Student: The target is nucleoside 2-deoxyribosyltransferase from unclassified candidate division Zixibacteria, and the binder is a 71-residue minibinder.
Target sequence: MKIFLGGIIQGSNVGSEICNQNYREQIKNILRKKYPDVEIFDPFEDHRHSVNYDDAQARRTFSMHLDELKSSDLMIAYLPQASLGTAIEMWEACRNGVPIVSISPLTTNWIVRFLTDKNFETIDSFEIFVIKNDLRKLFNRDQGHYRKIGEKV
Starting binder sequence: SSYRYMTLEDLMEMLGFKSLEELEPELAGFVEENFESPEEAREMAREFGFDPESNPEDYLIFLLLMYMAMQ
The structures and binding effects discussed here are all computed estimates, and only experiments could confirm them. The first candidate carries R4F/L65R. Position 4 is in the binder's N-terminal loop and position 65 is in helix 4. What happens when one loses a positive charge and the other gains one?

Tutor: R4F/L65R is predicted to destabilize the complex, so the starting design remains the parent sequence. In the parent, the binder's R4 lies against the target's I149, while L65 sits against I88 and W91. After the change, F4 moves to the target's R95. R65 keeps W91, adding a hydrogen bond from its own backbone, but loses I88. The whole pose shifts too: binder residues Y5 and M6 give up contacts, while M14, F35 and M44 pick some up. A likely contributor is the charge at 65, which suits the greasy surface of I88 and W91 less well than leucine does.

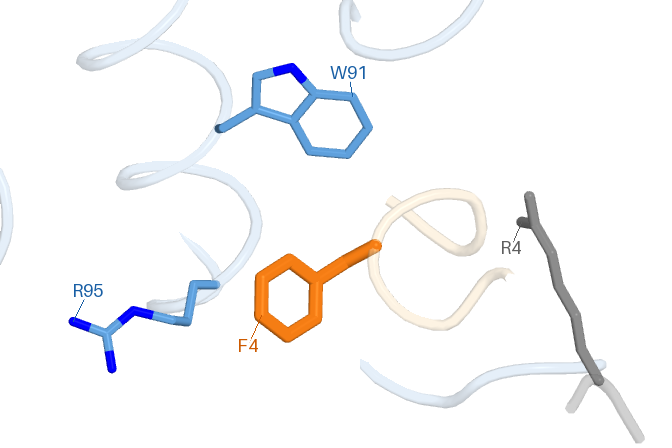
R4F in close-up, with the old side chain in gray, the new one in orange and the target's W91 and R95 in blue; the old binder is laid onto the new pose. Each close-up shows one of several predicted models, with close polar atoms joined by dashes; some don't hold up in repeat predictions, and the text doesn't count them.

Student: Next is Y5N/M14I. Position 5 is in the same loop and position 14 is in helix 1. One substitution swaps a large aromatic for a small polar residue, and the other exchanges two greasy side chains. How does this pair do?

Tutor: The pair is predicted to stabilize the complex, and both substitutions carry forward into the new parent sequence. Y5 rests against the target's R95, N96 and G97. N5 keeps R95 and N96, and its side chain forms a hydrogen bond to the backbone of G97. In helix 1, I14 holds on to F114 as M14 did and also reaches I149, though the binder's R4 lets go of I149. The new polar contact may help, since asparagine can hydrogen-bond to exposed backbone, but the two changes cannot be credited separately.

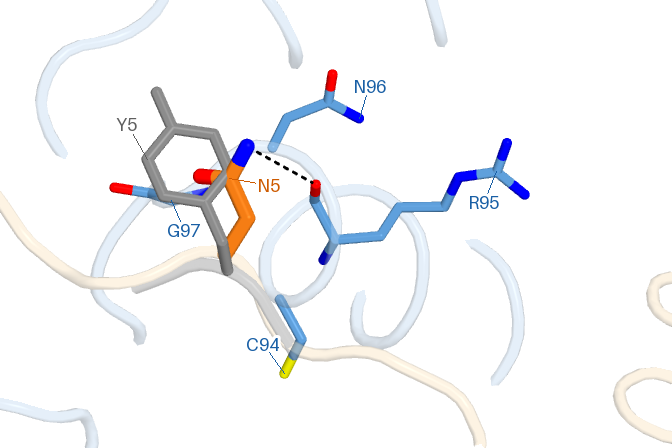
Y5N in close-up, with the target's C94, R95, N96 and G97.

Student: The following candidate is S1R/M6Q, both in the N-terminal loop. It puts a positive charge at the very end and a polar amide in place of methionine. What is the prediction?

Tutor: S1R/M6Q is predicted to destabilize the complex strongly, and the parent sequence stays. S1 only grazes the target's R141 and G144, and R1 finds no lasting partner. M6 sits against W91, C94 and I149, and shares a backbone-to-backbone hydrogen bond with C94. Q6 still lies beside those three residues and adds R95, but the backbone bond is gone. N5 also loses N96 and its hydrogen bond to G97. One inference is that a polar side chain fits the largely greasy surroundings of position 6 less well, though the contacts alone hardly account for so large a drop.

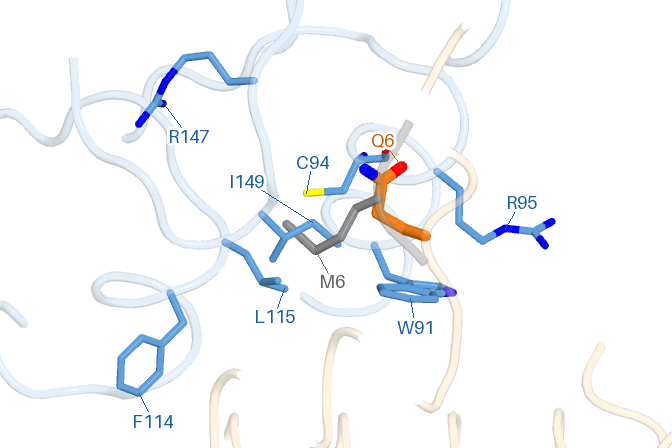
M6Q in close-up, with the target's W91, C94, R95, F114, L115, R147 and I149.

Student: Now Y3V/L15R. The first substitution trims an aromatic in the loop, and the second places a charge in helix 1. Can the interface take both?

Tutor: The model says no: this candidate is predicted to destabilize the complex strongly, so neither change is kept. In the parent, Y3 touches the target's G97, P99, F139, H145 and R147, while L15 nestles against W110 and F114. For the variant, the model cannot settle on a placement it trusts, so there are no new contacts to interpret. A charged arginine facing two aromatic residues is a plausible problem, but the loss of Y3 may matter as well.

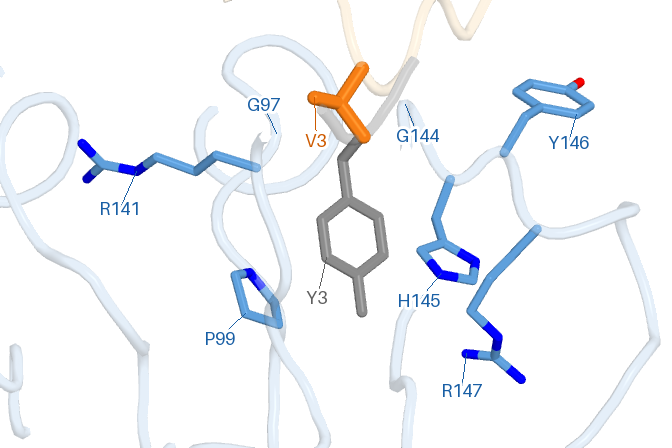
Y3V in close-up, with the target's G97, P99, R141, G144, H145, Y146 and R147.

Student: T7W/I61W adds two tryptophans, one in the loop and one in helix 4. Does more aromatic surface help?

Tutor: Not here. The pair is predicted to destabilize the complex by a wide margin, and the parent sequence is unchanged. T7 makes only marginal contact with the target's W91, whereas I61 sits firmly against that same residue. Once again no trustworthy placement emerges for the variant. Tryptophan is much larger than either original residue, so crowding is a reasonable guess, but the prediction cannot say at which position.

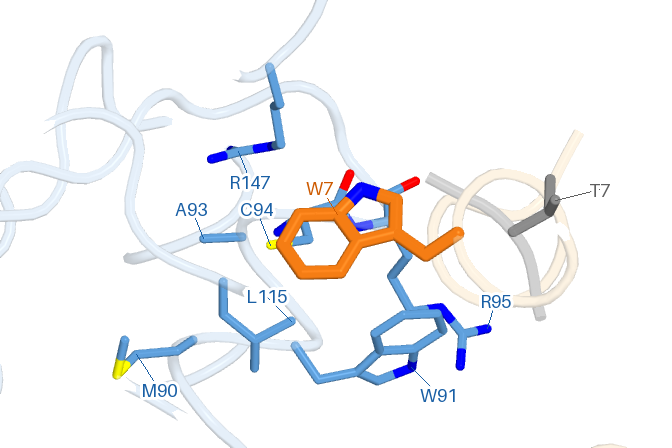
T7W in close-up, with the variant laid onto the earlier design's pose, beside the target's M90, W91, A93, C94, R95, L115 and R147.

Student: Another double tryptophan candidate is S2W/Q71W, which alters the two ends of the binder. What does the model expect?

Tutor: S2W/Q71W is predicted to be strongly destabilizing, so the parent sequence holds. S2 skims the target's G144 and H145, and W2 makes fuller contact with H145. Q71 and W71 both lie against W110. Locally, then, little seems to be lost. Farther along the loop, N5 loses N96 and its hydrogen bond to the backbone of G97. That may contribute, but the contacts do not explain the size of the effect.

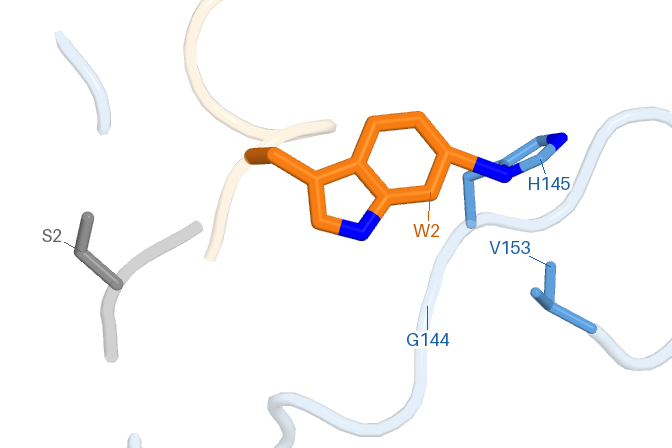
S2W in close-up, with the old binder laid onto the new pose, beside the target's G144, H145 and V153.

Student: I61V/A69T makes two modest changes in helix 4: one side chain gets slightly smaller, the other slightly larger. Does either matter?

Tutor: Together they are predicted to stabilize the complex, and both are carried forward. V61 keeps the contact with the target's W91 that I61 had. A69 offers only a hydrogen bond from its backbone to N109. T69 keeps that bond and also rests against A82 and S83. The extra contact from threonine's larger side chain is a plausible source of the gain, though the valine may share in it.

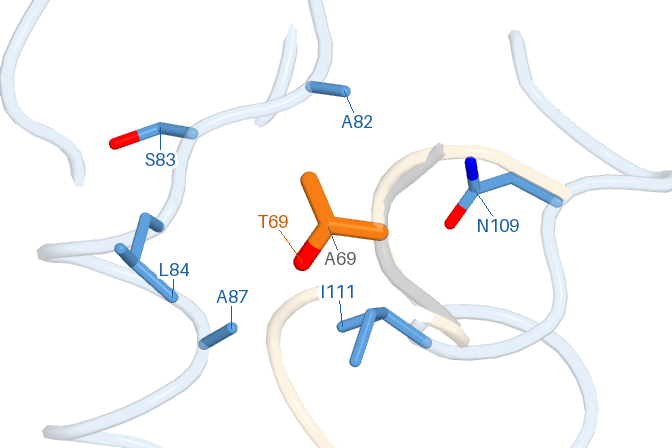
A69T in close-up, with the target's A82, S83, L84, A87, N109 and I111.

Student: I14M/L15A returns position 14 to methionine and shrinks its neighbor in helix 1. How does that compare with the parent?

Tutor: It is predicted to destabilize the complex, so I14 and L15 remain. I14 touches the target's F114 and Y146, and M14 keeps only F114. L15 covers W110 and F114, and A15 keeps only W110. N5 also loses its hydrogen bond to G97. Alanine's small side chain probably leaves part of the aromatic surface uncovered, but the methionine could also be costing something.

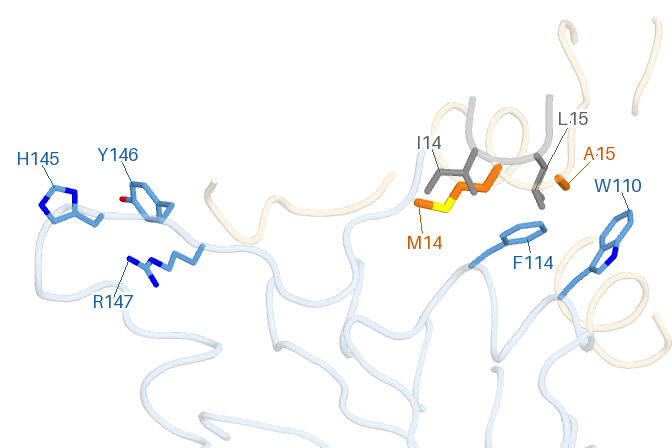
I14M and L15A in close-up, with the target's W110, F114, H145, Y146 and R147.

Student: Y3F/Y67F removes a hydroxyl from each of two tyrosines, one in the loop and one in helix 4. Are those hydroxyls needed?

Tutor: Apparently not by much: this candidate is predicted to leave the complex about as stable as before, and the parent sequence is retained. Y3 contacts the target's G97, P99 and D117, and hydrogen-bonds to the backbone of L138. F3 loses that bond and D117 but gains F139. At position 67, both side chains lie against W110. R4 also drops its contact with Y146. Keeping the aromatic ring at both sites may be what preserves the balance.

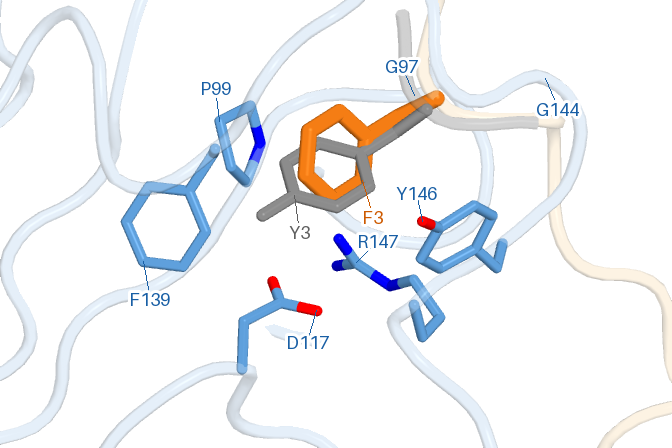
Y3F in close-up, with the target's G97, P99, D117, F139, G144, Y146 and R147.

Student: S2N/D58W changes a loop residue near the N-terminus and replaces an acid in helix 4 with a large aromatic. What follows?

Tutor: This one is predicted to destabilize the complex, so both original residues stay. D58 forms a salt bridge with the target's R95, and W58 merely brushes that arginine. S2 has only slight contact with F139, R141 and Q143, and N2 has none that lasts. R4 does pick up G97. Losing an opposite charge beside R95 is the likeliest reason, although the change at position 2 came along with it.

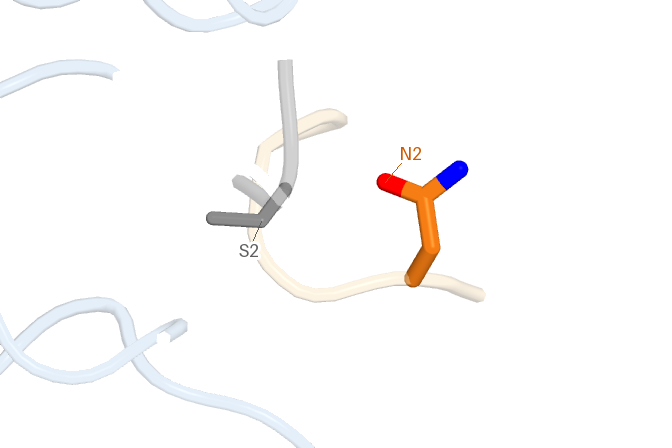
S2N in close-up, with the old binder laid onto the new pose; no target residue is close enough to be drawn.

Student: L15V/E47W trims a greasy residue in helix 1 and replaces an acid in helix 3 with tryptophan. Is tryptophan any more welcome at this position?

Tutor: Yes, the candidate is predicted to stabilize the complex, and L15V and E47W both join the parent sequence. E47 only grazes the target's R59. W47 settles against D55, A58, R59 and F62 and forms a hydrogen bond to D55. V15 keeps both of leucine's partners, W110 and F114, while T69 gains I111. The broad new contact at 47 is the most visible change and probably helps, but the pair was not separated.

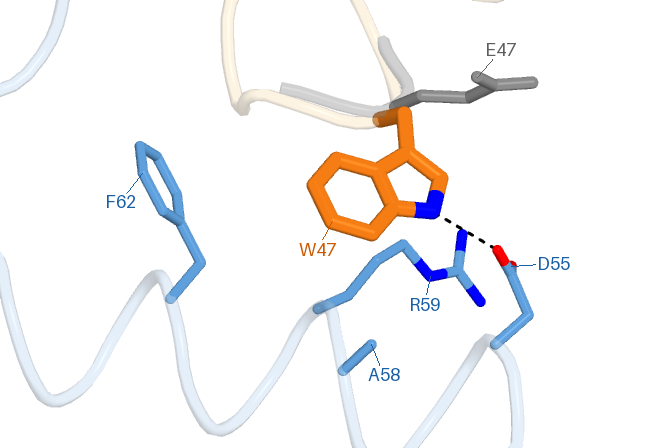
E47W in close-up, with the target's D55, A58, R59 and F62.

Student: L11F/F48Y enlarges a helix 1 residue and adds a hydroxyl to an aromatic in helix 3. Does the interface gain from it?

Tutor: No, it is predicted to destabilize the complex, and the parent sequence stands. F11 keeps L11's contact with the target's W91 and adds L115. Y48 touches the same three residues as F48: F62, L84 and I88. Nothing in these contacts explains the decline. Tyrosine's polar hydroxyl among greasy neighbors is one possible cost.

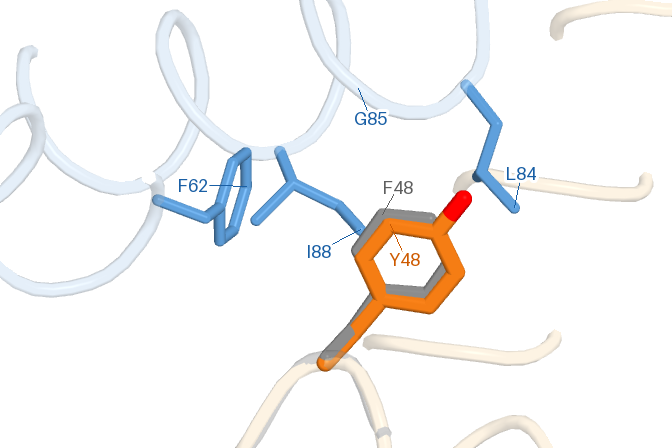
F48Y in close-up, with the target's F62, L84, G85 and I88.

Student: Y3D/Y67I removes the aromatic ring at both of the positions that took phenylalanine earlier. What happens now?

Tutor: The pair is predicted to destabilize the complex, so both tyrosines remain. In the current parent, Y3 lies against the target's R141, and D3 only skims Y146. Y67 covers W110, whereas I67 has no lasting contact. Nearby, V15 and M68 lose F114 and T69 loses I111, while M6 gains L115. Losing both rings is a fair suspect, because phenylalanine at the same two sites made little difference.

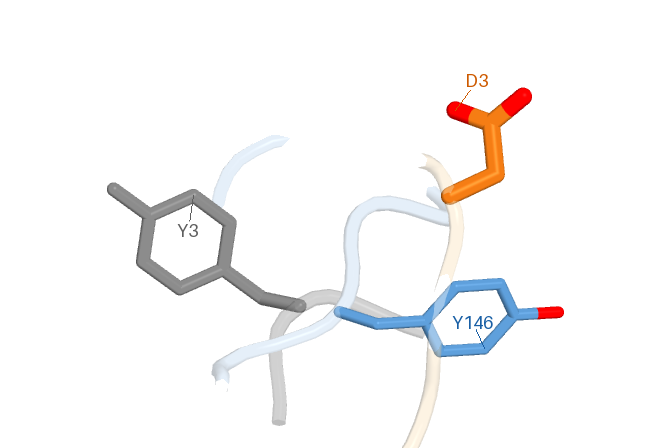
Y3D in close-up, with the old binder laid onto the new pose, beside the target's Y146.

Student: S1L/F62Y makes the N-terminus greasier and adds a hydroxyl in helix 4. Which way does it go?

Tutor: It is predicted to destabilize the complex, and neither substitution is kept. S1 has faint contact with the target's G97 and R141, which L1 does not hold. F62 and Y62 both sit against L84 and I88. The contacts therefore say little about the cause. A polar hydroxyl beside two aliphatic residues may carry a penalty.

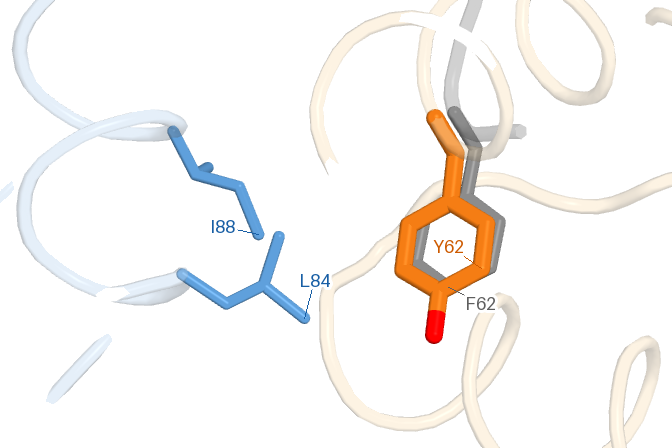
F62Y in close-up, with the target's L84 and I88.

Student: S2A/D58Y revisits two positions, this time with a small greasy residue and a tyrosine. Does position 58 accept this aromatic?

Tutor: The prediction is again unfavorable: S2A/D58Y is expected to destabilize the complex, leaving the parent sequence as it was. Neither S2 nor A2 holds on to the target. D58 now makes only light contact with R95, and so does Y58. M6 gains L115. The listed contacts do not account for the loss, though removing a negative charge near R95 could still matter.

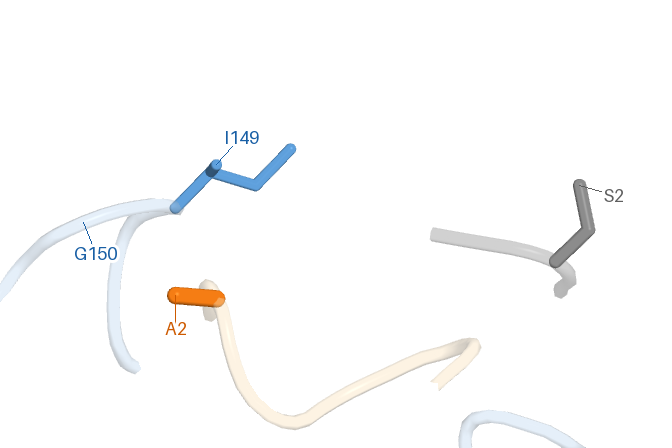
S2A in close-up, with the old binder laid onto the new pose, beside the target's I149 and G150.

Student: I14Q/F62R puts a polar residue in helix 1 and a charged one in helix 4, where greasy side chains stand now. What is the verdict?

Tutor: I14Q/F62R is predicted to destabilize the complex strongly, and both original residues stay. I14 rests against the target's F114, while Q14 turns up beside I149 instead. F62 covers L84 and I88, and R62 only skims L84. W47 also loses A58 and R59, and F48 loses F62, though L65 gains A87. A charge facing aliphatic L84 and I88 is a likely problem, but the share due to glutamine is unknown.

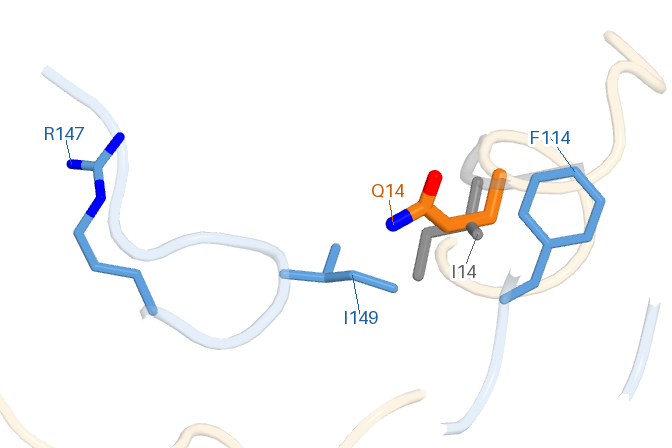
I14Q in close-up, with the target's F114, R147 and I149.

Student: Which sequence comes out on top, and what does it carry?

Tutor: The best is the parent sequence that has stood since L15V/E47W. It differs from the start by Y5N/M14I/L15V/E47W/I61V/A69T and is predicted to form a far more stable complex than the starting design.
Final binder sequence: SSYRNMTLEDLMEIVGFKSLEELEPELAGFVEENFESPEEAREMARWFGFDPESNPEDYLVFLLLMYMTMQ

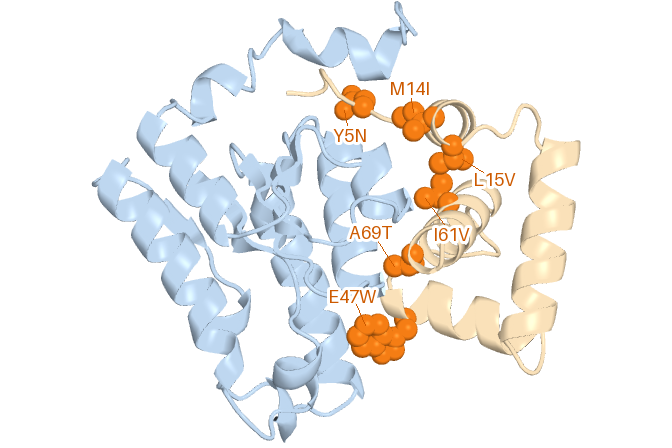
The whole final complex, with the target in pale blue, the binder in pale orange and the side chains that differ from the start as orange spheres.

Student: So what does this target want from a binder?

Tutor: The predictions favor a greasy, well-fitted core with a few polar contacts around it. Every candidate changed two residues, so each lesson about a single position is tentative.

Against the target's W91, L84 and I88, they favor leucine at 11 and 65, valine at 61, and phenylalanine at 48 and 62. Charge at 65 or 62, tyrosine at 48 or 62, and tryptophan at 61 all appear in losing pairs. Against W110 and F114, they favor isoleucine at 14 and valine at 15, with an aromatic ring at 67. Arginine or alanine at 15 and glutamine at 14 are better avoided.

Around that core, tryptophan at 47 suits the patch formed by D55, A58, R59 and F62, and threonine at 69 fits near N109 and I111. An acid at 58 seems the safer choice near R95, since both aromatics tried there came with losses. In the N-terminal loop, the predictions favor an aromatic at 3, asparagine at 5 and methionine at 6.

Size alone is a poor guide: tryptophan arrives with a gain at 47 but with losses at 2, 7, 58, 61 and 71. What seems to matter is whether the side chain suits its particular neighbors.